Antibody Fv designs against a Streptomyces SH3 domain-containing protein

Target sequence: MTQTAAVSAATLTLAGAAFVLAPSASAVGTSACNSGQSFIHSPFPGHLNTGPVNLRTSPSTGSSSKGLLAKGTSLNLYCWKVDRKGDWDYAKATSGAHKNTYGWVYDKYVDWK

Starting Fv, with VH and VL each numbered sequentially: VH: EVQLVESGGGLVQPGGSLRLSCAASEFTISDYFMSWVRQAPGKGLEWVSVIFLSGMTYYADSVKGRFTISRDSSKNTLYLQMNSLRAEDTAVYYCARLEKGVGFDYWGQGTLVTVSS VL: DIQMTQPPSPLFASVGDRVTITCRASQSISIVLAWYQQKPGKAPKLLIYKASTLQSGVPSRFSGSGSETEFTLTISSLQPDDFATYYCQQNFNLPLTFGQGTKVEIK

A model of the two together, with the target as the first chain:
Amino acid sequence: MTQTAAVSAATLTLAGAAFVLAPSASAVGTSACNSGQSFIHSPFPGHLNTGPVNLRTSPSTGSSSKGLLAKGTSLNLYCWKVDRKGDWDYAKATSGAHKNTYGWVYDKYVDWK
Amino acid sequence: EVQLVESGGGLVQPGGSLRLSCAASEFTISDYFMSWVRQAPGKGLEWVSVIFLSGMTYYADSVKGRFTISRDSSKNTLYLQMNSLRAEDTAVYYCARLEKGVGFDYWGQGTLVTVSS
Amino acid sequence: DIQMTQPPSPLFASVGDRVTITCRASQSISIVLAWYQQKPGKAPKLLIYKASTLQSGVPSRFSGSGSETEFTLTISSLQPDDFATYYCQQNFNLPLTFGQGTKVEIK
């Protein structure tokens, strides 16, 4: 389990504009990734191969949904969680009703392209 | 059955170039992450390069700027263009399929590259 | 870069022995670890992925355990076919890295 000294910044926050280092929902969300972290600032394009699909708050079927994504919704894929029960991708929807919303989608529902 | 067959290895002088090929059968190469992994004689395995489904490529630091991974979907073939070869590049070069979250699930037989004066 | 460390080779064993091979990662890699078997003149073969999931067609005498930084491959009763070199490999981040290998040789 890797911990960042994290959170801190909430603190250092101020307007660190030039800083991709400022904590963000994206940075906090990516802490649950256990693979693909090398690509956080160069995300992969992808899309949903089925729908409706929950955009979830954490990489589990028991977590809350931020909303439903339709089949074909475009995604940016930042990193992922490898799990024995199935993998999860941390994504931002780039089309559809939830455009620009970050969350977790079950990897089986994603075509990476 | 899935097969990967490498070719193009041989003896080459330092500073020379060589192009390796890897013909894939029973799957479409552009649907998978594809990689080159090498093994110097009597040594361990070293990852060299990967090409992702998107076509994005990544390299080990030891080969950046000298090696180029590519593929030709019409021939279902993966390539490794090796330029400015050095003695330390001497190895058996394997073509391998990388399954995200799993690892290298299929490997070719390897092709030997020897860089020697 | 994530360094993967395996114990020095060779590891001597006899048929029937319980063989344990360890692998240490220089930082946490969760469960994102694979084990490979390689025999002389042959390509590596995937045995185990996600630290403990057995690849299809691999004999059940092979098992894997561990997470984070410490991982173990176990052969419950060594068979003649199991004399080989075993590599661990992390798929957590680029560059992908292997351990140096642990060769299991006949005692």

Every structure and binding outcome here comes from prediction, and none from measurement.

Step 1. With VH Tyr58Phe and VL Leu94Asn, computed binding is essentially unchanged. Both positions lie against target Phe39 before and after, so that contact seems to tolerate different side chains. The starting Fv remains the working design.

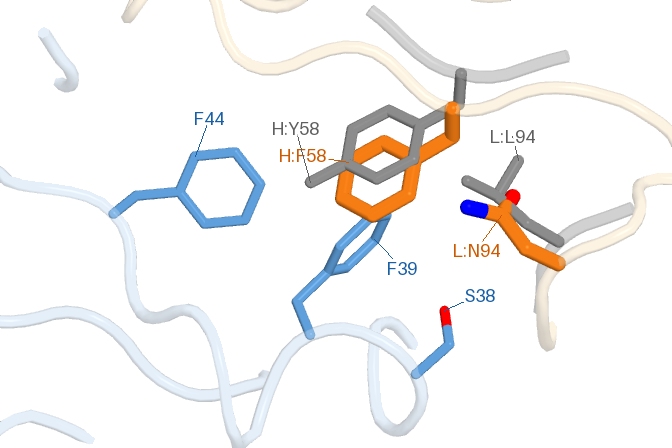
VH Tyr58Phe and VL Leu94Asn near target Ser38, Phe39 and Phe44, with old side chains gray, new ones orange and target residues blue. The close-ups each come from a single predicted structure, whose polar contacts are dashed; the description keeps to bonds found in a majority of the models.

Step 2. VH Phe52Tyr with VH Gly101Ser is predicted to boost binding. In CDR-H2, Tyr52 keeps the ring contacts with target Phe39 and Phe44 and adds a hydrogen bond to the Phe39 backbone. In CDR-H3, where glycine only grazes the target, Ser101 meets Val82 and hydrogen-bonds to Asp87. Either new hydroxyl could explain the gain, and both substitutions enter the working design.

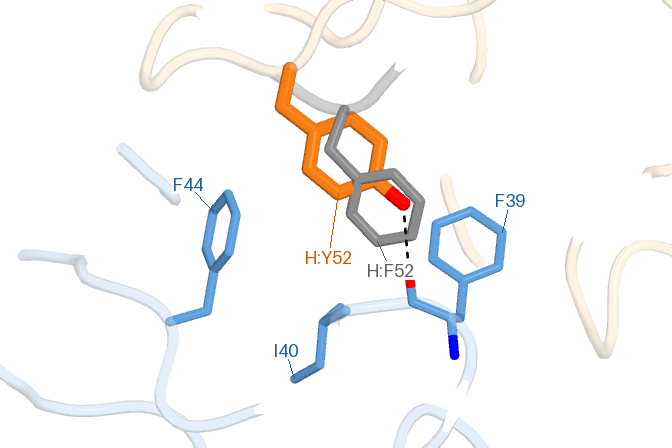
VH Phe52Tyr with target Phe39, Ile40 and Phe44.

Step 3. After VH Ser54Asp and VL Ser52Asp, the modelled interface improves greatly. VH Asp54 hydrogen-bonds to target His41 and rests against Phe44, which serine hardly reaches. In CDR-L2, VL Asp52 turns a hydrogen bond with target Arg84 into a salt bridge. Each carboxylate finds a complementary partner, and the VL Leu94 backbone also gains a hydrogen bond to that of target Ser38. Both substitutions are carried forward.

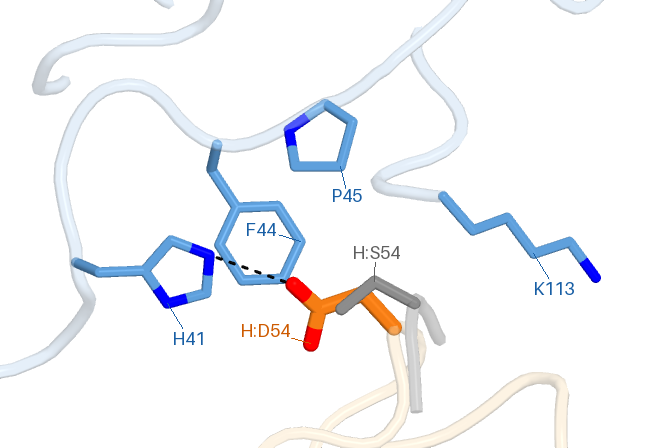
VH Ser54Asp with target His41, Phe44, Pro45 and Lys113.

Step 4. VL Ser30Gln with VL Asn93Phe is expected to hurt binding. Position 30 loses its hydrogen bond to target Asn34. In CDR-L3, Asn93 bonds to target Ser38 and the backbone from Gln37 to Phe39, whereas phenylalanine, lacking polar side-chain atoms, simply leans on Gln37. Either loss could matter, and the pair is dropped.

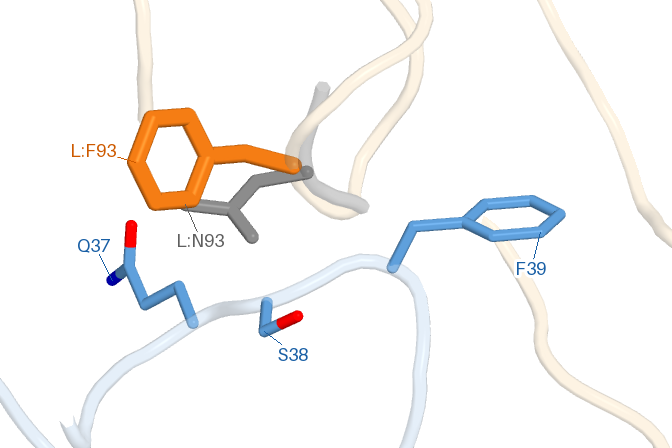
VL Asn93Phe with target Gln37, Ser38 and Phe39, the old binder overlaid on the new pose.

Step 5. VH Ser30Asn and VL Leu96Phe send computed binding sharply down. VH position 30 gives up only a faint contact with target Lys113, but VL position 96 loses its packing against Phe39. VH Tyr52 and Asp54 also lose their hydrogen bonds to the target, suggesting a disturbance beyond the substituted sites. Neither change is kept.

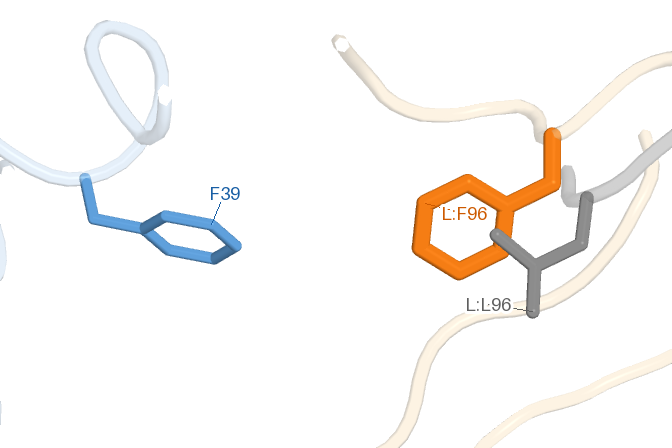
VL Leu96Phe with target Phe39.

Step 6. VH Tyr52Leu with VL Leu96Tyr is predicted to be harmless. Leu52 still covers target Phe39 and Phe44, though without the backbone hydrogen bond or the Ile40 contact, and Tyr96 just brushes Phe39. New packing elsewhere, including VH Phe33 against target Trp80, may compensate. A ring at VL 96 therefore cannot by itself explain step 5. The working design stands.

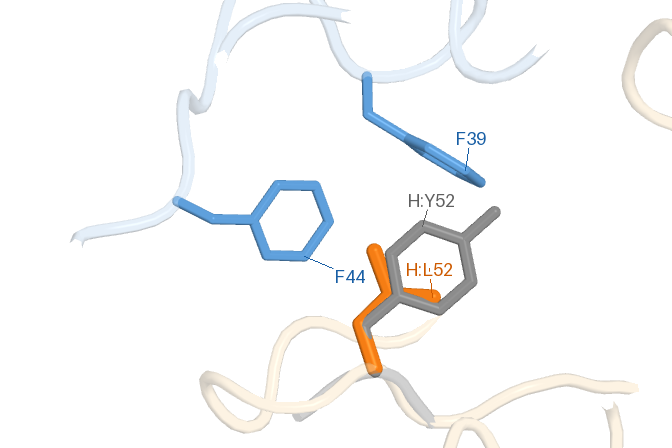
VH Tyr52Leu with target Phe39 and Phe44, the old binder overlaid on the new pose.

Step 7. With VH Asp54Ser and VH Tyr58Glu, the modelled interface deteriorates. Ser54 touches target Phe44 and Pro45 but has no hydrogen bond to His41, and the backbone bond between VL Leu94 and target Ser38 disappears. Glu58 preserves the hydrogen bond that Tyr58 now makes to His41, but this apparently cannot stand in for Asp54. Both are discarded.

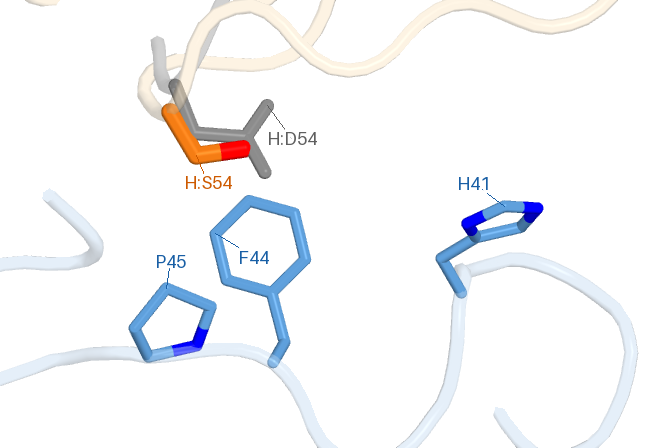
VH Asp54Ser with target His41, Phe44 and Pro45.

Step 8. VL Phe92Tyr plus VL Asn93Gly is predicted to be very harmful. Tyr92 moves from target Ser35 and Gly36 to Asn34 and hydrogen-bonds to Gln37, while Gly93 makes no lasting contact. The pose shifts, and VH Tyr52 loses its backbone partner at target Phe39. Removing the Asn93 amide may unmoor this edge of the interface, so the working design is unchanged.

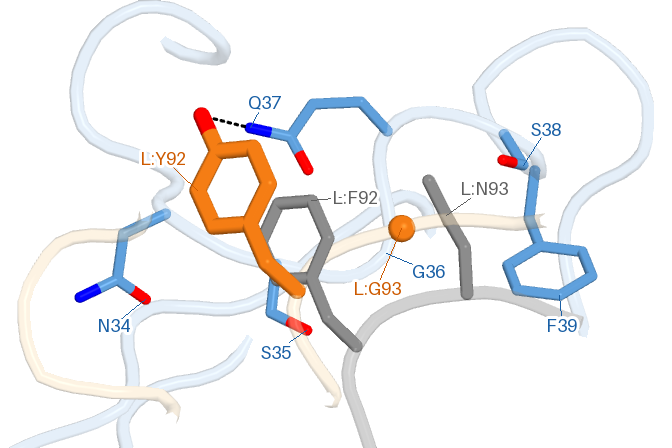
VL Phe92Tyr and Asn93Gly with the target stretch from Asn34 to Phe39.

Step 9. VH Asp54Ser, now with VL Asn93Leu, is predicted to diminish binding severely. Ser54 trades target His41 for a backbone-to-backbone bond with Lys113, and VH Asp31 loses its salt bridge to that lysine. Leu93 resembles asparagine in size but touches only target Gly36, suggesting that the site needs polarity as well as shape. The pair is set aside.

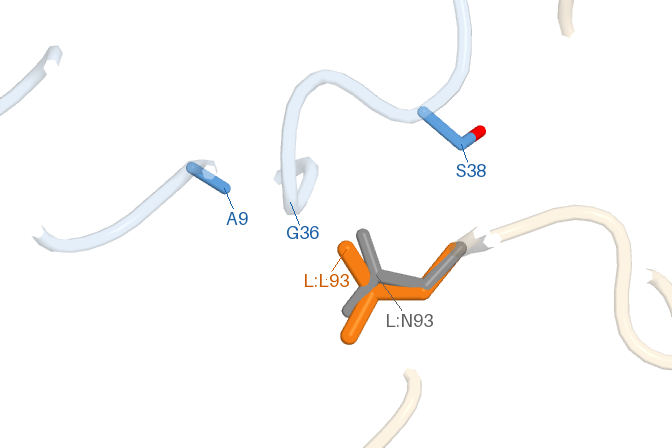
VL Asn93Leu with target Ala9, Gly36 and Ser38, the old binder overlaid on the new pose.

Step 10. Pairing VH Asp54Ser with VL Thr53Arg makes computed binding go down steeply. Ser54 again leaves target His41 for Lys113. VL position 53 only skims target Arg84 before and after, though arginine brings a like charge near it. The reversion to serine accompanies a decline with three different partners, which points to Asp54 as valuable. It stays in the working design.

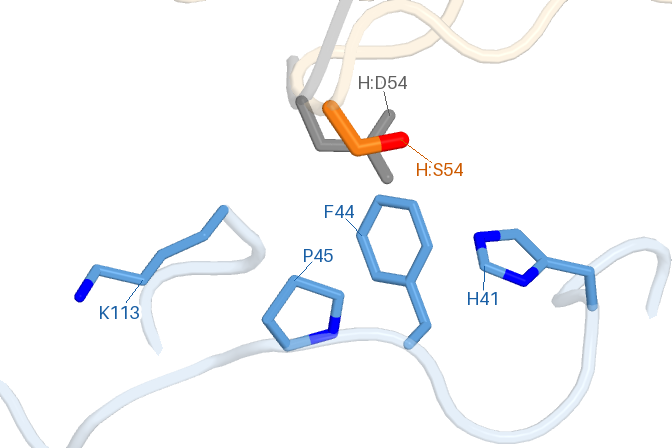
VH Asp54Ser with target His41, Phe44, Pro45 and Lys113.

Step 11. VH Ser101Asp with VL Leu94Phe is expected to hurt badly. The complex cannot be modelled reliably, so the new contacts are unknown. In the working design, Ser101 hydrogen-bonds to target Trp80 and Asp87, and aspartate would plausibly repel the latter. Phe94 adds bulk at the backbone link to target Ser38. Neither is adopted.

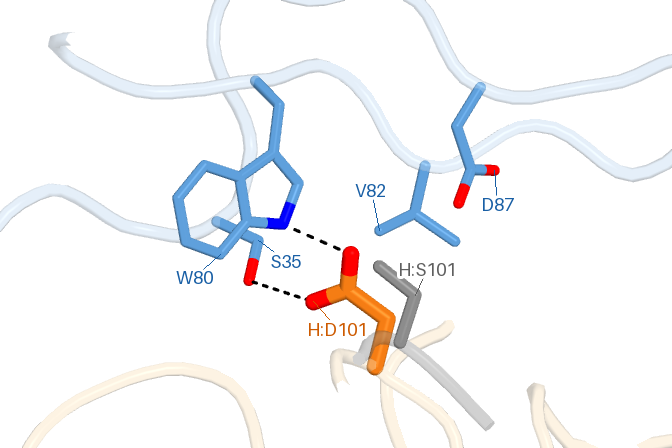
VH Ser101Asp with target Ser35, Trp80, Val82 and Asp87.

Step 12. VL Ser30Gly and VL Leu94Phe are together predicted to be strongly harmful. Again no trustworthy pose emerges. Glycine removes the hydroxyl available to target Asn34, but the recurrence of Phe94 also casts suspicion on that ring. The working design keeps serine and leucine.

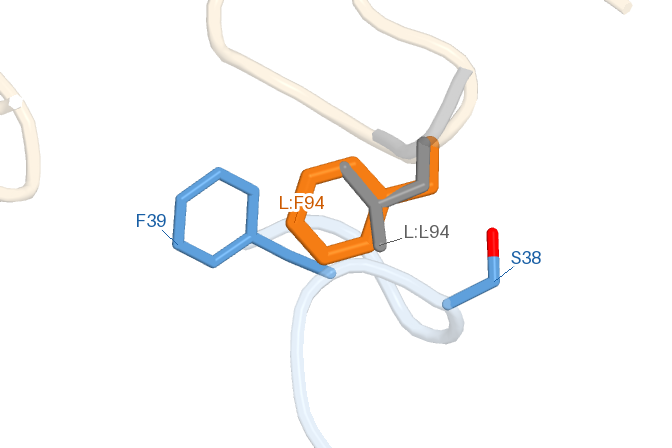
VL Leu94Phe with target Ser38 and Phe39, the variant overlaid on the earlier design's pose.

Step 13. With VH Asp31Lys and VL Leu94Phe, the modelled interface deteriorates markedly. The charge reversal in CDR-H1 removes a salt bridge to target Lys113. Phe94 reaches target Phe39 in a shifted pose but loses the backbone bond to Ser38. Since the smaller asparagine is tolerated in step 1, bulk at VL 94 is a plausible problem, although never tested alone. Both are rejected.

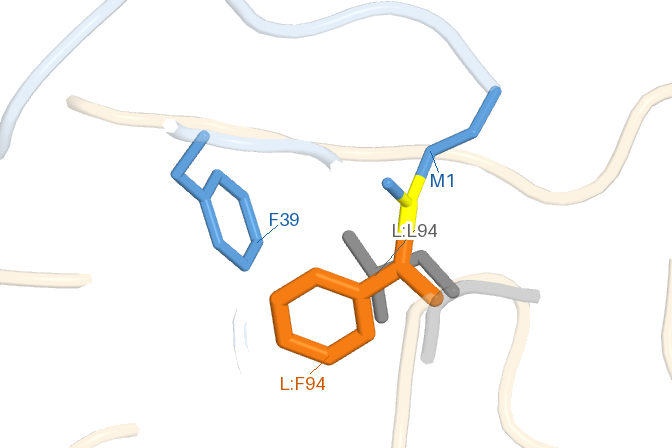
VL Leu94Phe with target Met1 and Phe39, the old binder overlaid on the new pose.

Step 14. VH Phe33Tyr and VL Asn91Tyr leave computed binding about level. Both positions go from little or no contact to lying against target Phe39. Tyr33 hydrogen-bonds to its backbone, while the Tyr91 backbone bonds to target Ser38. However, VH Tyr52 switches from the Phe39 backbone to that of Ser38, and VL Asn93 loses its Ser38 packing, so gains and losses may cancel. The working design stays as it is.

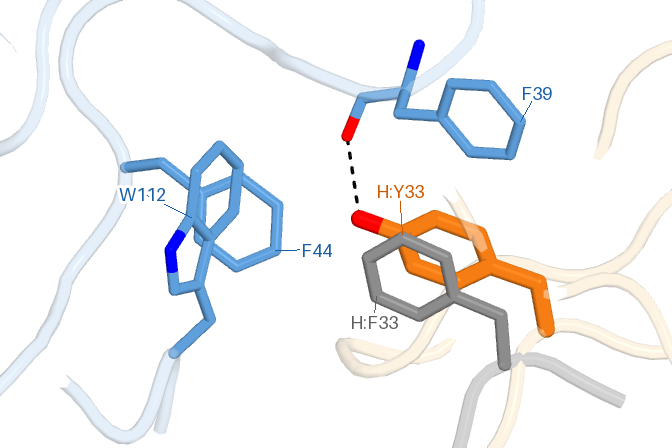
VH Phe33Tyr with target Phe39, Phe44 and Trp112.

Step 15. VH Phe33Thr with VH Ser101Thr is predicted to diminish binding. Thr101 keeps the hydrogen bond to target Asp87 but only presses against Trp80. Thr33 scarcely meets target Phe39, and VH Tyr52 loses its hold on Ile40, Phe44 and the Phe39 backbone. The Phe33 ring may support Tyr52 despite having no steady target contact itself. Neither substitution is retained.

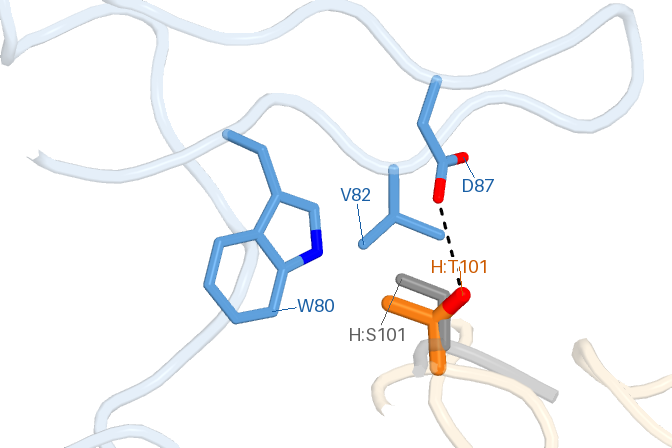
VH Ser101Thr with target Trp80, Val82 and Asp87.

Step 16. For VH Tyr58Phe with VH Ser101Ala, computed binding goes far down, and no dependable pose is found. Each removes a hydrogen-bonding hydroxyl, one directed at target His41 and the other at Trp80 and Asp87. Phe58 is tolerated in step 1, but there Tyr58 has no bond to His41, so either substitution could be responsible. Both are dropped.

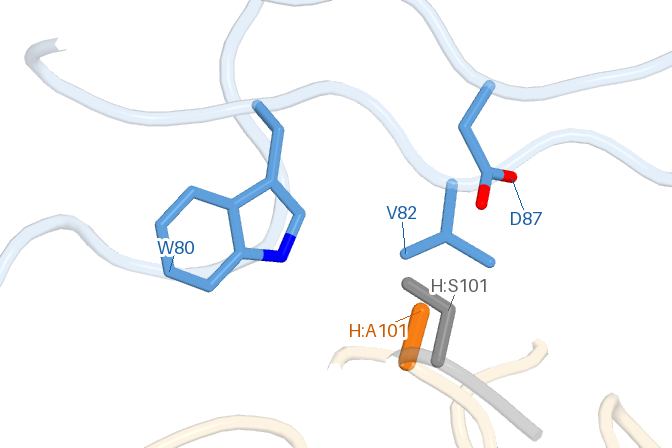
VH Ser101Ala with target Trp80, Val82 and Asp87.

Step 17. VH Ile29Leu with VH Leu53Thr is predicted to be very helpful. Position 29 has no lasting target contact either way. Thr53 stays against target Lys113 and replaces leucine's packing against Trp112 with a hydrogen bond to its backbone, while VH Phe33, Tyr52 and Tyr58 gain packing at target Ile40 or His41. Threonine offers the more direct explanation, but Leu29 may help shape CDR-H1. Both join the working design.

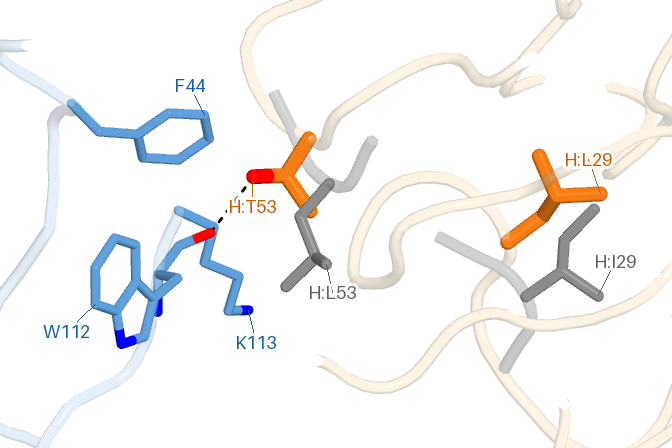
VH Leu53Thr and Ile29Leu with target Phe44, Trp112 and Lys113.

The best design overall is that of step 17, with a confidently modelled interface and predicted binding far above the start. It carries VH Ile29Leu, Phe52Tyr, Leu53Thr, Ser54Asp and Gly101Ser, plus VL Ser52Asp.

Final sequence: VH: EVQLVESGGGLVQPGGSLRLSCAASEFTLSDYFMSWVRQAPGKGLEWVSVIYTDGMTYYADSVKGRFTISRDSSKNTLYLQMNSLRAEDTAVYYCARLEKSVGFDYWGQGTLVTVSS VL: DIQMTQPPSPLFASVGDRVTITCRASQSISIVLAWYQQKPGKAPKLLIYKADTLQSGVPSRFSGSGSETEFTLTISSLQPDDFATYYCQQNFNLPLTFGQGTKVEIK

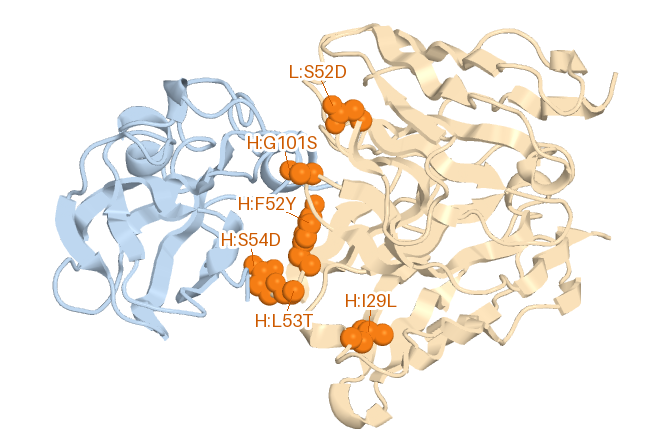
The whole final complex, with the target pale blue, the binder pale orange and side chains that differ from the start as orange spheres.

The predictions favor nonpolar cover for target Phe39, Ile40 and Phe44, surrounded by well-matched polar groups. VH Phe33, Tyr52 and Leu98 and VL Leu94 and Leu96 supply the cover, with some latitude at VH 52 and VL 96. Target His41 suits VH Asp54 and Tyr58, and the target's C-terminus suits VH Thr53 at the Trp112 backbone and VH Asp31 at Lys113.

Across the interface, the models favor a small hydroxyl, VH Ser101, between target Trp80 and Asp87, and an acid, VL Asp52, opposite Arg84. Two lysines, never varied, complete the charge pairing: VH Lys100 with target Asp89 and Asp107, and VL Lys50 with Asp87. Target Ser38 is best served by VL Asn93 and the Leu94 backbone.

The predictions argue against phenylalanine at VL 94, loss of the VL Asn93 amide, serine at VH 54, replacement of VH Ser101, and like charges facing each other. Since all substitutions come in pairs, the warnings that recur with different partners deserve the most weight.